# Shaping a minibinder against a soc-2 homolog

The target is the leucine-rich repeat protein soc-2 homolog from Ditrysia, and the sequence used here may be just one domain of it. The binding site lies near its C-terminal end, where a short strand is flanked by loops and a small helix.

Target sequence: MDYGKIANNVLHWNYRGFTEFPLQCLHGEEDEITDIYLKENLISRIPSDIGKLNNLESLYLSGNDITELPREISKLTRLKCLDLSGNRLQYIPDEIGEVRNLKFLILDENEVCELPLRIAELRMLRYLSVCGNHVVDMVCF

Starting minibinder, 85 residues: DDDDRLILEIFMKIKKKDGEILYLYLYLLFKKTENGTRVADLYVSADNANKEEEEDLNELISKLKGKTLAEVIQLIKKFVRKIKQ

Predicted structure:
Amino acid sequence: MDYGKIANNVLHWNYRGFTEFPLQCLHGEEDEITDIYLKENLISRIPSDIGKLNNLESLYLSGNDITELPREISKLTRLKCLDLSGNRLQYIPDEIGEVRNLKFLILDENEVCELPLRIAELRMLRYLSVCGNHVVDMVCF
Amino acid sequence: DDDDRLILEIFMKIKKKDGEILYLYLYLLFKKTENGTRVADLYVSADNANKEEEEDLNELISKLKGKTLAEVIQLIKKFVRKIKQ
Repeated sequence: MDYGKIANNVLHWNYRGFTEFPLQCLHGEEDEITDIYLKENLISRIPSDIGKLNNLESLYLSGNDITELPREISKLTRLKCLDLSGNRLQYIPDEIGEVRNLKFLILDENEVCELPLRIAELRMLRYLSVCGNHVVDMVCF
Repeated sequence: DDDDRLILEIFMKIKKKDGEILYLYLYLLFKKTENGTRVADLYVSADNANKEEEEDLNELISKLKGKTLAEVIQLIKKFVRKIKQ
């Protein structure tokens, strides 16, 4: 499986048919990565080891099959942009409030029924979108 | 200047107890003030609301301006619970 070369600390992995987040390909290079593009793959989970990407600034995971966001997202203290649109999320962990540099959070077209109150701790937040969620059984949002 | 703004955009489908769906769209612009980042402007649109639900929505709208994100989240939760009763 050819994962391509890392160029300018950016991983261009859109439309690759990945069924798993290819984090193992980055062993020894975790500190170099700032941007990950994984749009329109077949990924169902984000591994807890995501927290090892200490310099990650942008994570684009739109159009996957992701069901949960691990609490280790809190370790991504440099993350500014997180696009999880078009997934299968039902819950956003309280730990999202610890991603202090987050500016853009896109949760459109998921199954989220409520936002954790700790989202209000994101003082750098510029845009939060939660459109097209909770089609069948909206309980509290 | 623009770095002091937050946009919250929400579109939700609220299933009522009678099985009908209330469609609610909210666009809230927050701006930094001396007392925190607060709703400065808003647009709210709804479809398939009955008379009581329109009154509840108007009450929500009247409360949103000047609120923080935490307060907005709680006000929206309260409104949704009331619609589902």

All structures and outcomes here are computed by a prediction model rather than measured, so real binding may differ.

At the start, the binder's first strand pairs with the target backbone from Arg126 to Gly132, while its second helix rests against target Leu117, Ile119 and Ala120. Residues numbered above 100 always belong to the target, and mutations are always in the binder. Each step is compared with the working design, the best one found up to that point.

## The paired strands

Step 1 combines Leu8Tyr, Glu9Leu, Lys15Leu and Lys84Val, and is predicted to weaken binding greatly. Beforehand, Leu8 sits against target Leu128, and Glu9 hydrogen-bonds to Tyr127 while pairing with the target backbone. The variant cannot be placed reliably, so its contacts offer no explanation. The starting design stays.

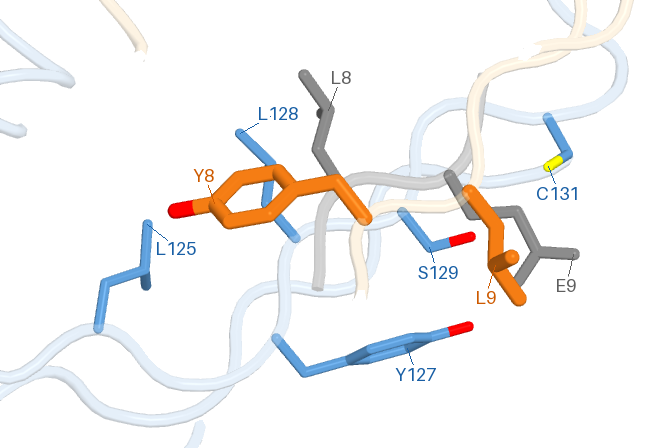
Glu9Leu and Leu8Tyr, laid onto the earlier design's pose near target Tyr127, Leu128 and Cys131, with old side chains gray, new ones orange and target residues blue. Each close-up shows one of several predicted models, with close polar atoms joined by dashes; the description keeps to bonds found in a majority of the models.

In step 2, Glu9Lys and Phe11Gln make the modelled interaction stronger. Lys9 gives up the hydrogen bond to target Tyr127 but keeps the backbone pairing and lies across Tyr127, Ser129 and Cys131. Gln11 stays against Cys131, with its backbone bonding to Val130 instead of Gly132. Binder Lys77 also reaches target Phe141. Long side chains with polar tips may suit this partly polar face of the strand. Both mutations are carried forward.

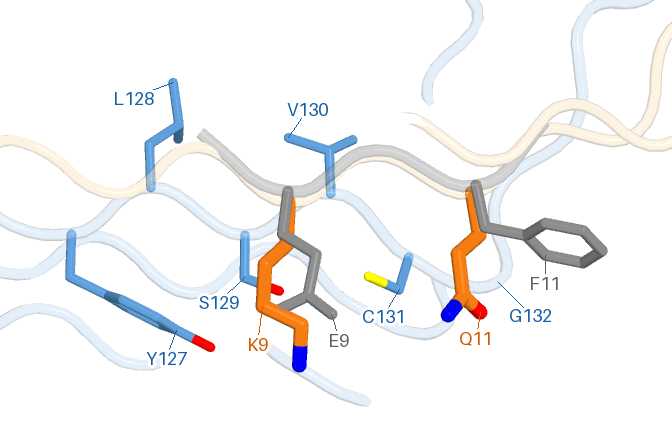
Glu9Lys and Phe11Gln along the target from Tyr127 to Gly132.

Step 3 brings Asp2Glu, Asp3Gln, Lys9Val and Lys13His, and is inferior by the score. Positions 2 and 3 still only graze target Arg126, and Val9 keeps the lysine's partners. His13 settles against target His134, and binder Lys15 gains Val136. These contacts do not account for the decline, and the set is dropped.

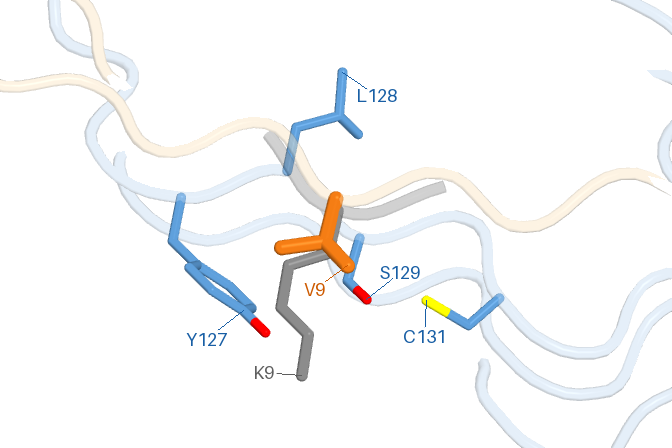
Lys9Val beside target Tyr127, Leu128, Ser129 and Cys131.

## Around target Glu114, Leu115 and Val130

Asp1Asn and Lys77Arg, in step 4, leave predicted binding about the same. Position 1 has no lasting contact either way. Arg77 preserves the salt bridge to target Glu114 and trades the Phe141 contact for a hydrogen bond to the Leu115 backbone, while binder Lys84 loses its bond to the Met138 backbone. Gains and losses may cancel, and the working design is unchanged.

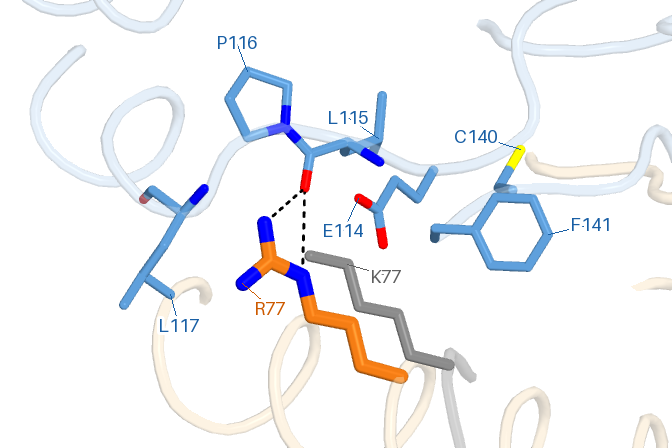
Lys77Arg near target Glu114, Leu115 and Phe141.

Step 5 pairs Ile10Asn with Gln11Phe, and the modelled interaction gets weaker. Asn10, like the isoleucine, only brushes target Val130 and Cys131. Phe11 moves the backbone hydrogen bond from Val130 back to Gly132. Either that switch or asparagine's generally poor fit in strands could be responsible, and neither mutation is kept.

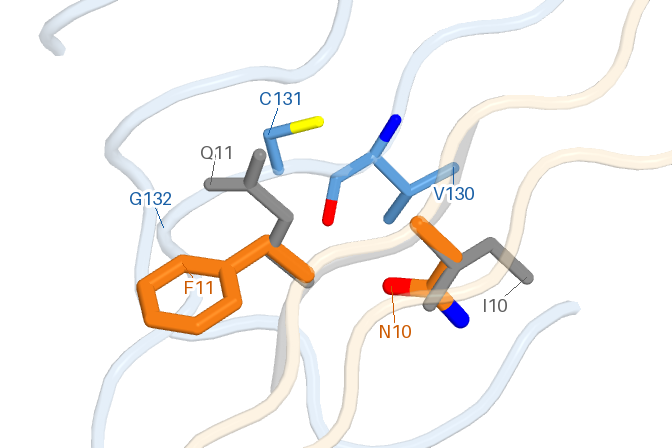
Gln11Phe and Ile10Asn opposite target Val130, Cys131 and Gly132.

Step 6 introduces Asp2Asn, Ile10Trp, Lys17Glu and Lys77Arg, which together are predicted to strengthen binding. Asn2 and Glu17 have no lasting target partners, and the exchange around Arg77 repeats that of step 4. The new feature is Trp10, which presses against target Leu115 and Val130. Its broad ring plausibly covers hydrophobic surface beyond the reach of isoleucine, although it is not tested alone. All four join the working design.

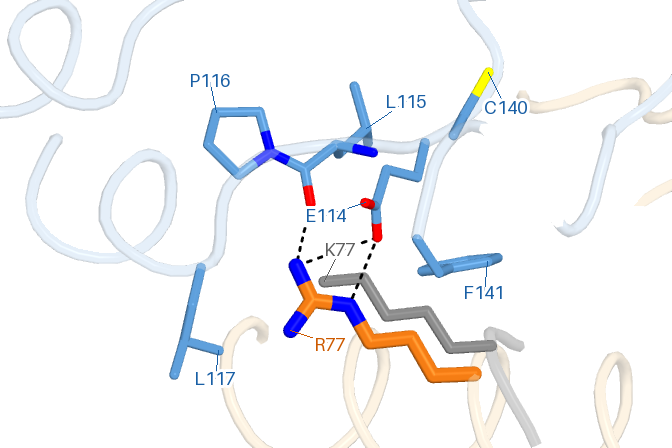
Lys77Arg with target Glu114 through Leu117, Cys140 and Phe141.

## Along the binder's first strand and second helix

With Ile7Val, Ile14Leu, Ala70Asn and Lys84Arg, step 7 is inferior by the score. Val7 retains the backbone bonds to target Arg126 and Leu128 and the contact with Tyr127, and position 70 remains marginal. Leu14 gains target Val135, while Arg84 swaps glancing contacts around Asp137 for Phe141. Nothing here clearly explains the loss, and the set is discarded.

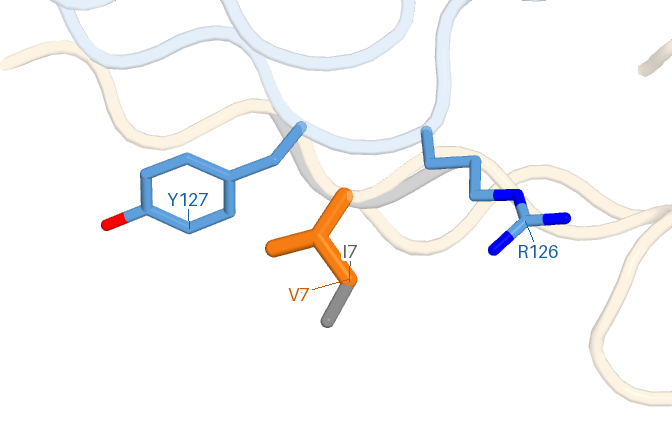
Ile7Val next to target Arg126 and Tyr127.

Step 8, Met12Phe with Gln74Phe, is predicted to weaken binding. Phe12 gains only a faint touch on target Asn133, while Phe74 loses the glutamine's contact with Leu117. A rigid ring at position 74 may be unable to turn toward that leucine. Both mutations are left behind.

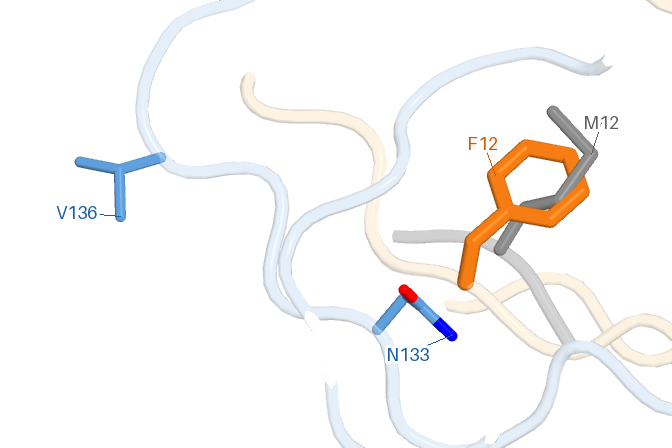
Met12Phe near target Asn133 and Val136.

Step 9 makes four aromatic substitutions, Trp10Tyr, Gln11Trp, Ala70Phe and Arg77Tyr, and the modelled interaction gets weaker. Positions 10 and 11 keep their partners. Phe70 now leans on target Leu117 and Ala120, but binder Gln74 loses Leu117, and neutral Tyr77 cannot form the salt bridge to Glu114. The added bulk may merely replace one contact with another, and the working design stands.

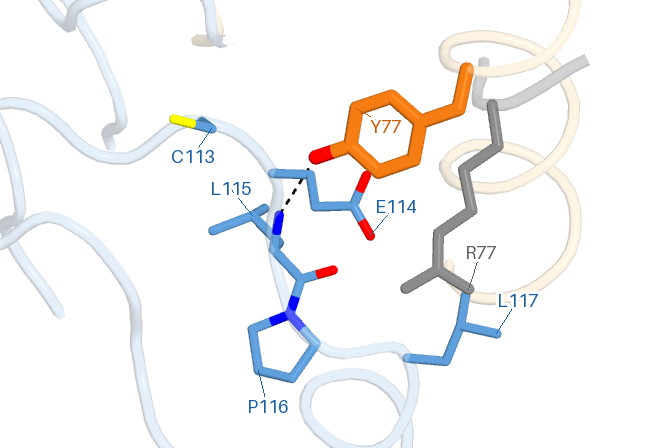
Arg77Tyr beside target Cys113 through Leu117.

Lys9Ile and Gln11Met, in step 10, are far inferior by the score and are not kept. The backbone pairing survives, and the only contact lost is between position 9 and target Ser129, which seems too little to explain so large a drop. Still, the result fits the idea that positions 9 and 11 benefit from polar tips.

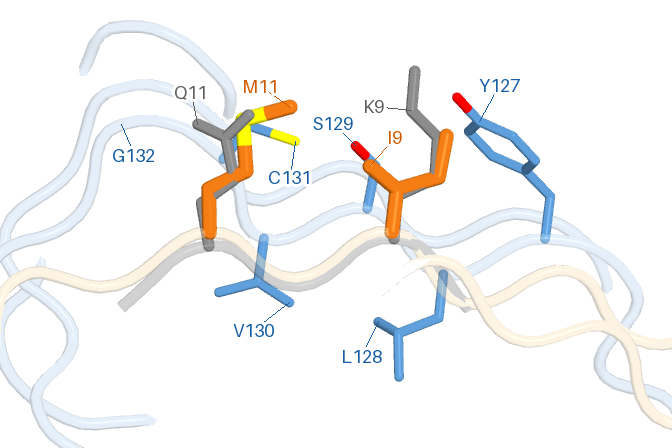
Lys9Ile and Gln11Met across from target Tyr127 through Gly132.

## The target helix and nearby leucines

Step 11 tries Asp3Ser, Leu8Lys, Leu69Glu and Ala70Tyr, and is predicted to weaken binding sharply. In the working design, Asp3 forms a salt bridge with target Arg126, Leu8 meets Leu128, and Leu69 covers Ile119 and Ala120. The variant has no dependable placement and is dropped. Putting charges at two hydrophobic contacts is a likely cause, since burying a charge means stripping away its water.

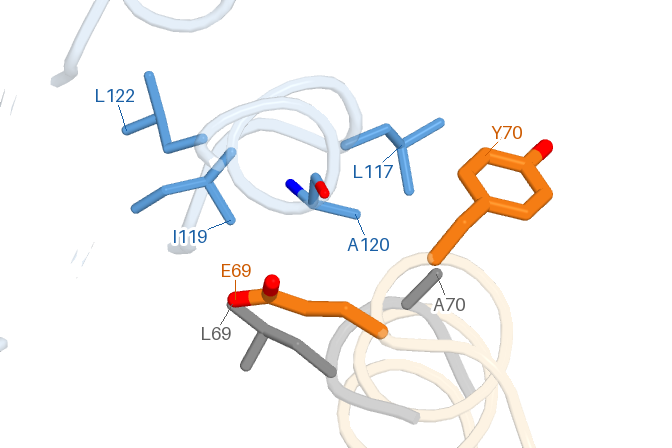
Leu69Glu and Ala70Tyr by target Leu117, Ile119, Ala120 and Leu122.

In step 12, Ile7Met, Trp10Asn, Ile21Leu and Leu69Ala make the modelled interaction much weaker. Met7 keeps its partners and Leu21 stays out of contact, but the binder shifts. Asn10 loses target Leu115 and picks up Val135 and Met138, Ala69 leaves Ile119 and Ala120, and binder Ile73 comes off Leu117. Gln11 also loses its backbone bond to Val130. Shrinking two hydrophobic side chains probably removes anchors for the pose, and the set is rejected.

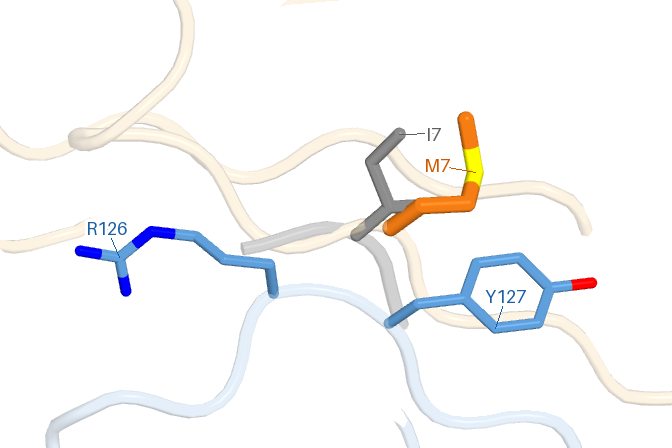
Ile7Met alongside target Arg126 and Tyr127.

## From target Leu115 to the Val135–Phe141 loop

Step 13 combines Asp3Glu, Leu8Phe, Lys15Arg and Gln74Leu, and is superior by the score. Phe8 spans target Leu115 and Leu128, where leucine reaches only the latter. While Lys15 merely grazes Val135, Arg15 rests against it, pairs with the Val136 backbone and forms a salt bridge to Asp137. Leu74 offers Leu117 a nonpolar partner, and Glu3 stays on Arg126 without the salt bridge.

Elsewhere, binder Trp10 gains target Glu114, and binder Arg77 and Val80 gain Phe141. Fuller hydrophobic packing and a hold on the loop may both contribute. All four mutations are carried forward.

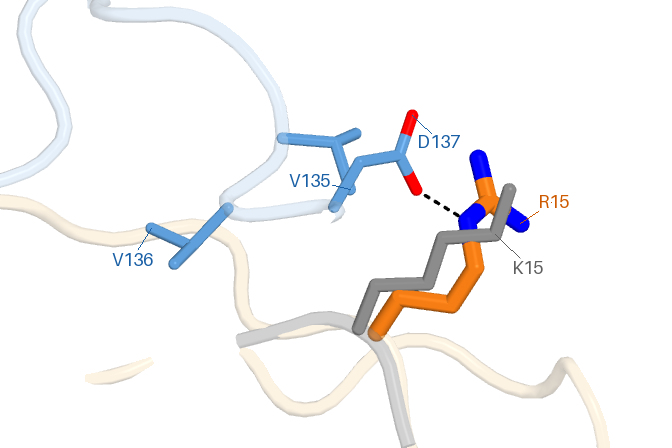
Lys15Arg with target Val135, Val136 and Asp137.

Trp10Val and Lys65Met, in step 14, are predicted to weaken binding. Position 65 has no lasting target contact in either form. Val10 only skims Val130 and Cys131, giving up the tryptophan's coverage of Glu114, Leu115 and Val130. That is the likelier cause, and new contacts from Gln11 to Gly132 and from Arg77 to Leu117 apparently do not compensate. Neither mutation is adopted.

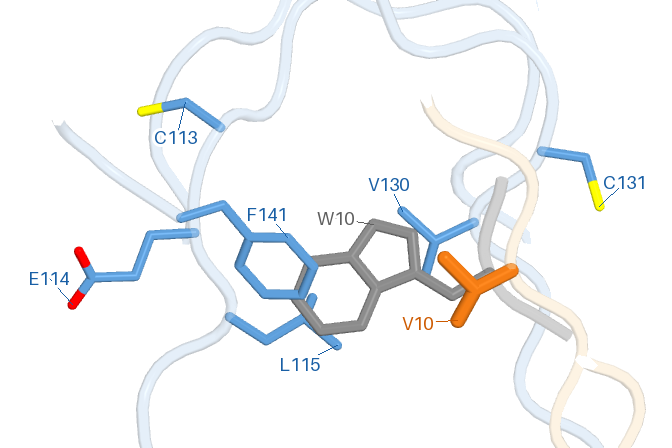
Trp10Val among target Glu114, Leu115, Val130, Cys131 and Phe141.

## Around target Tyr127 and Ala120

Step 15 makes Ile7Trp, Lys9Leu, Leu69Arg and Ile73Val, and comes out far inferior by the score. Ile7 and Lys9 normally pair with the target strand, while Leu69 and Ile73 cover its helix. No trustworthy pose emerges, so the cause is uncertain, though disturbing both surfaces at once may be too much. The working design is retained.

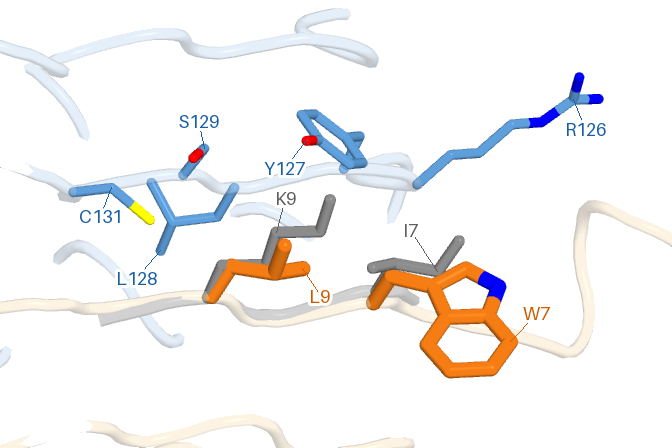
Lys9Leu and Ile7Trp near target Arg126 through Ser129 and Cys131.

With Leu6Tyr, Ile14Arg, Arg15Lys and Leu69Arg in step 16, the modelled interaction gets much weaker. Tyr6 adds target Leu128 to its neighbours, but neither Arg14 nor Lys15 holds the target loop. Arg69 trades Ile119 for Arg123, binder Trp10 loses Glu114 and Leu115, and Glu3 leaves Arg126. The new contacts seem a poor exchange for the lost salt bridge and hydrophobic packing, and the set is dropped.

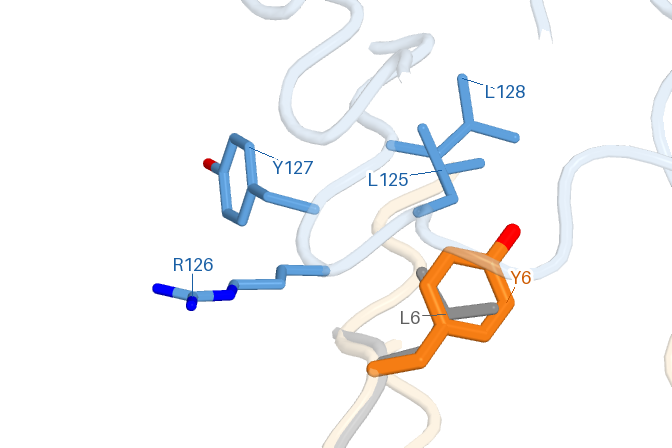
Leu6Tyr against target Leu125 through Leu128.

## What this target wants from a binder

The best design carries the mutations of steps 2, 6 and 13, and is far superior to the start by the score, with a confidently predicted interface.

Final sequence: DNEDRLIFKWQMKIRKEDGEILYLYLYLLFKKTENGTRVADLYVSADNANKEEEEDLNELISKLKGKTLAEVILLIRKFVRKIKQ

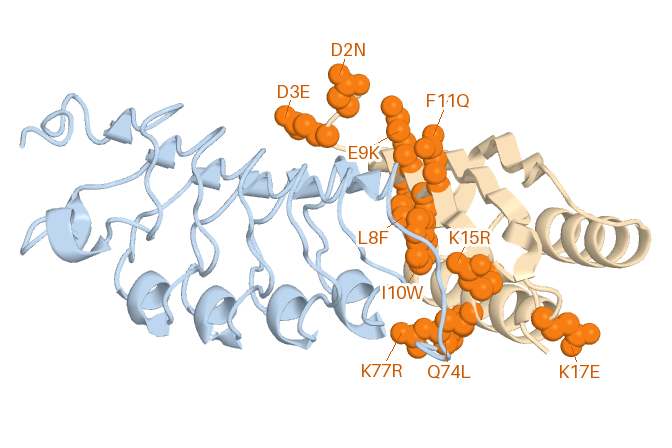
The whole final complex, with the target pale blue, the binder pale orange and side chains that differ from the start as orange spheres.

The predictions favor a binder strand whose positions 7, 9 and 11 pair with the backbone of target Arg126, Leu128 and Val130, and whose positions 13 and 15 continue onto Val136. They favor large hydrophobic rings, Phe8 and Trp10, over target Leu115, Leu128 and Val130. Polar-tipped Lys9 and Gln11 suit the opposite face, and Arg15 complements target Asp137.

On the binder's helix, the preferred side chains are aliphatic: Leu69 against target Ile119 and Ala120, and Ile73 and Leu74 against Leu117. Arg77 and Lys84 hydrogen-bond to the target backbone, while Met12, Arg77, Val80 and Arg81 surround target Phe141.

The predictions argue against charging or shrinking position 69, shrinking position 10, putting a polar group at position 8, or making positions 9 and 11 hydrophobic. Because every step changes several residues, each of these preferences is an inference from combinations.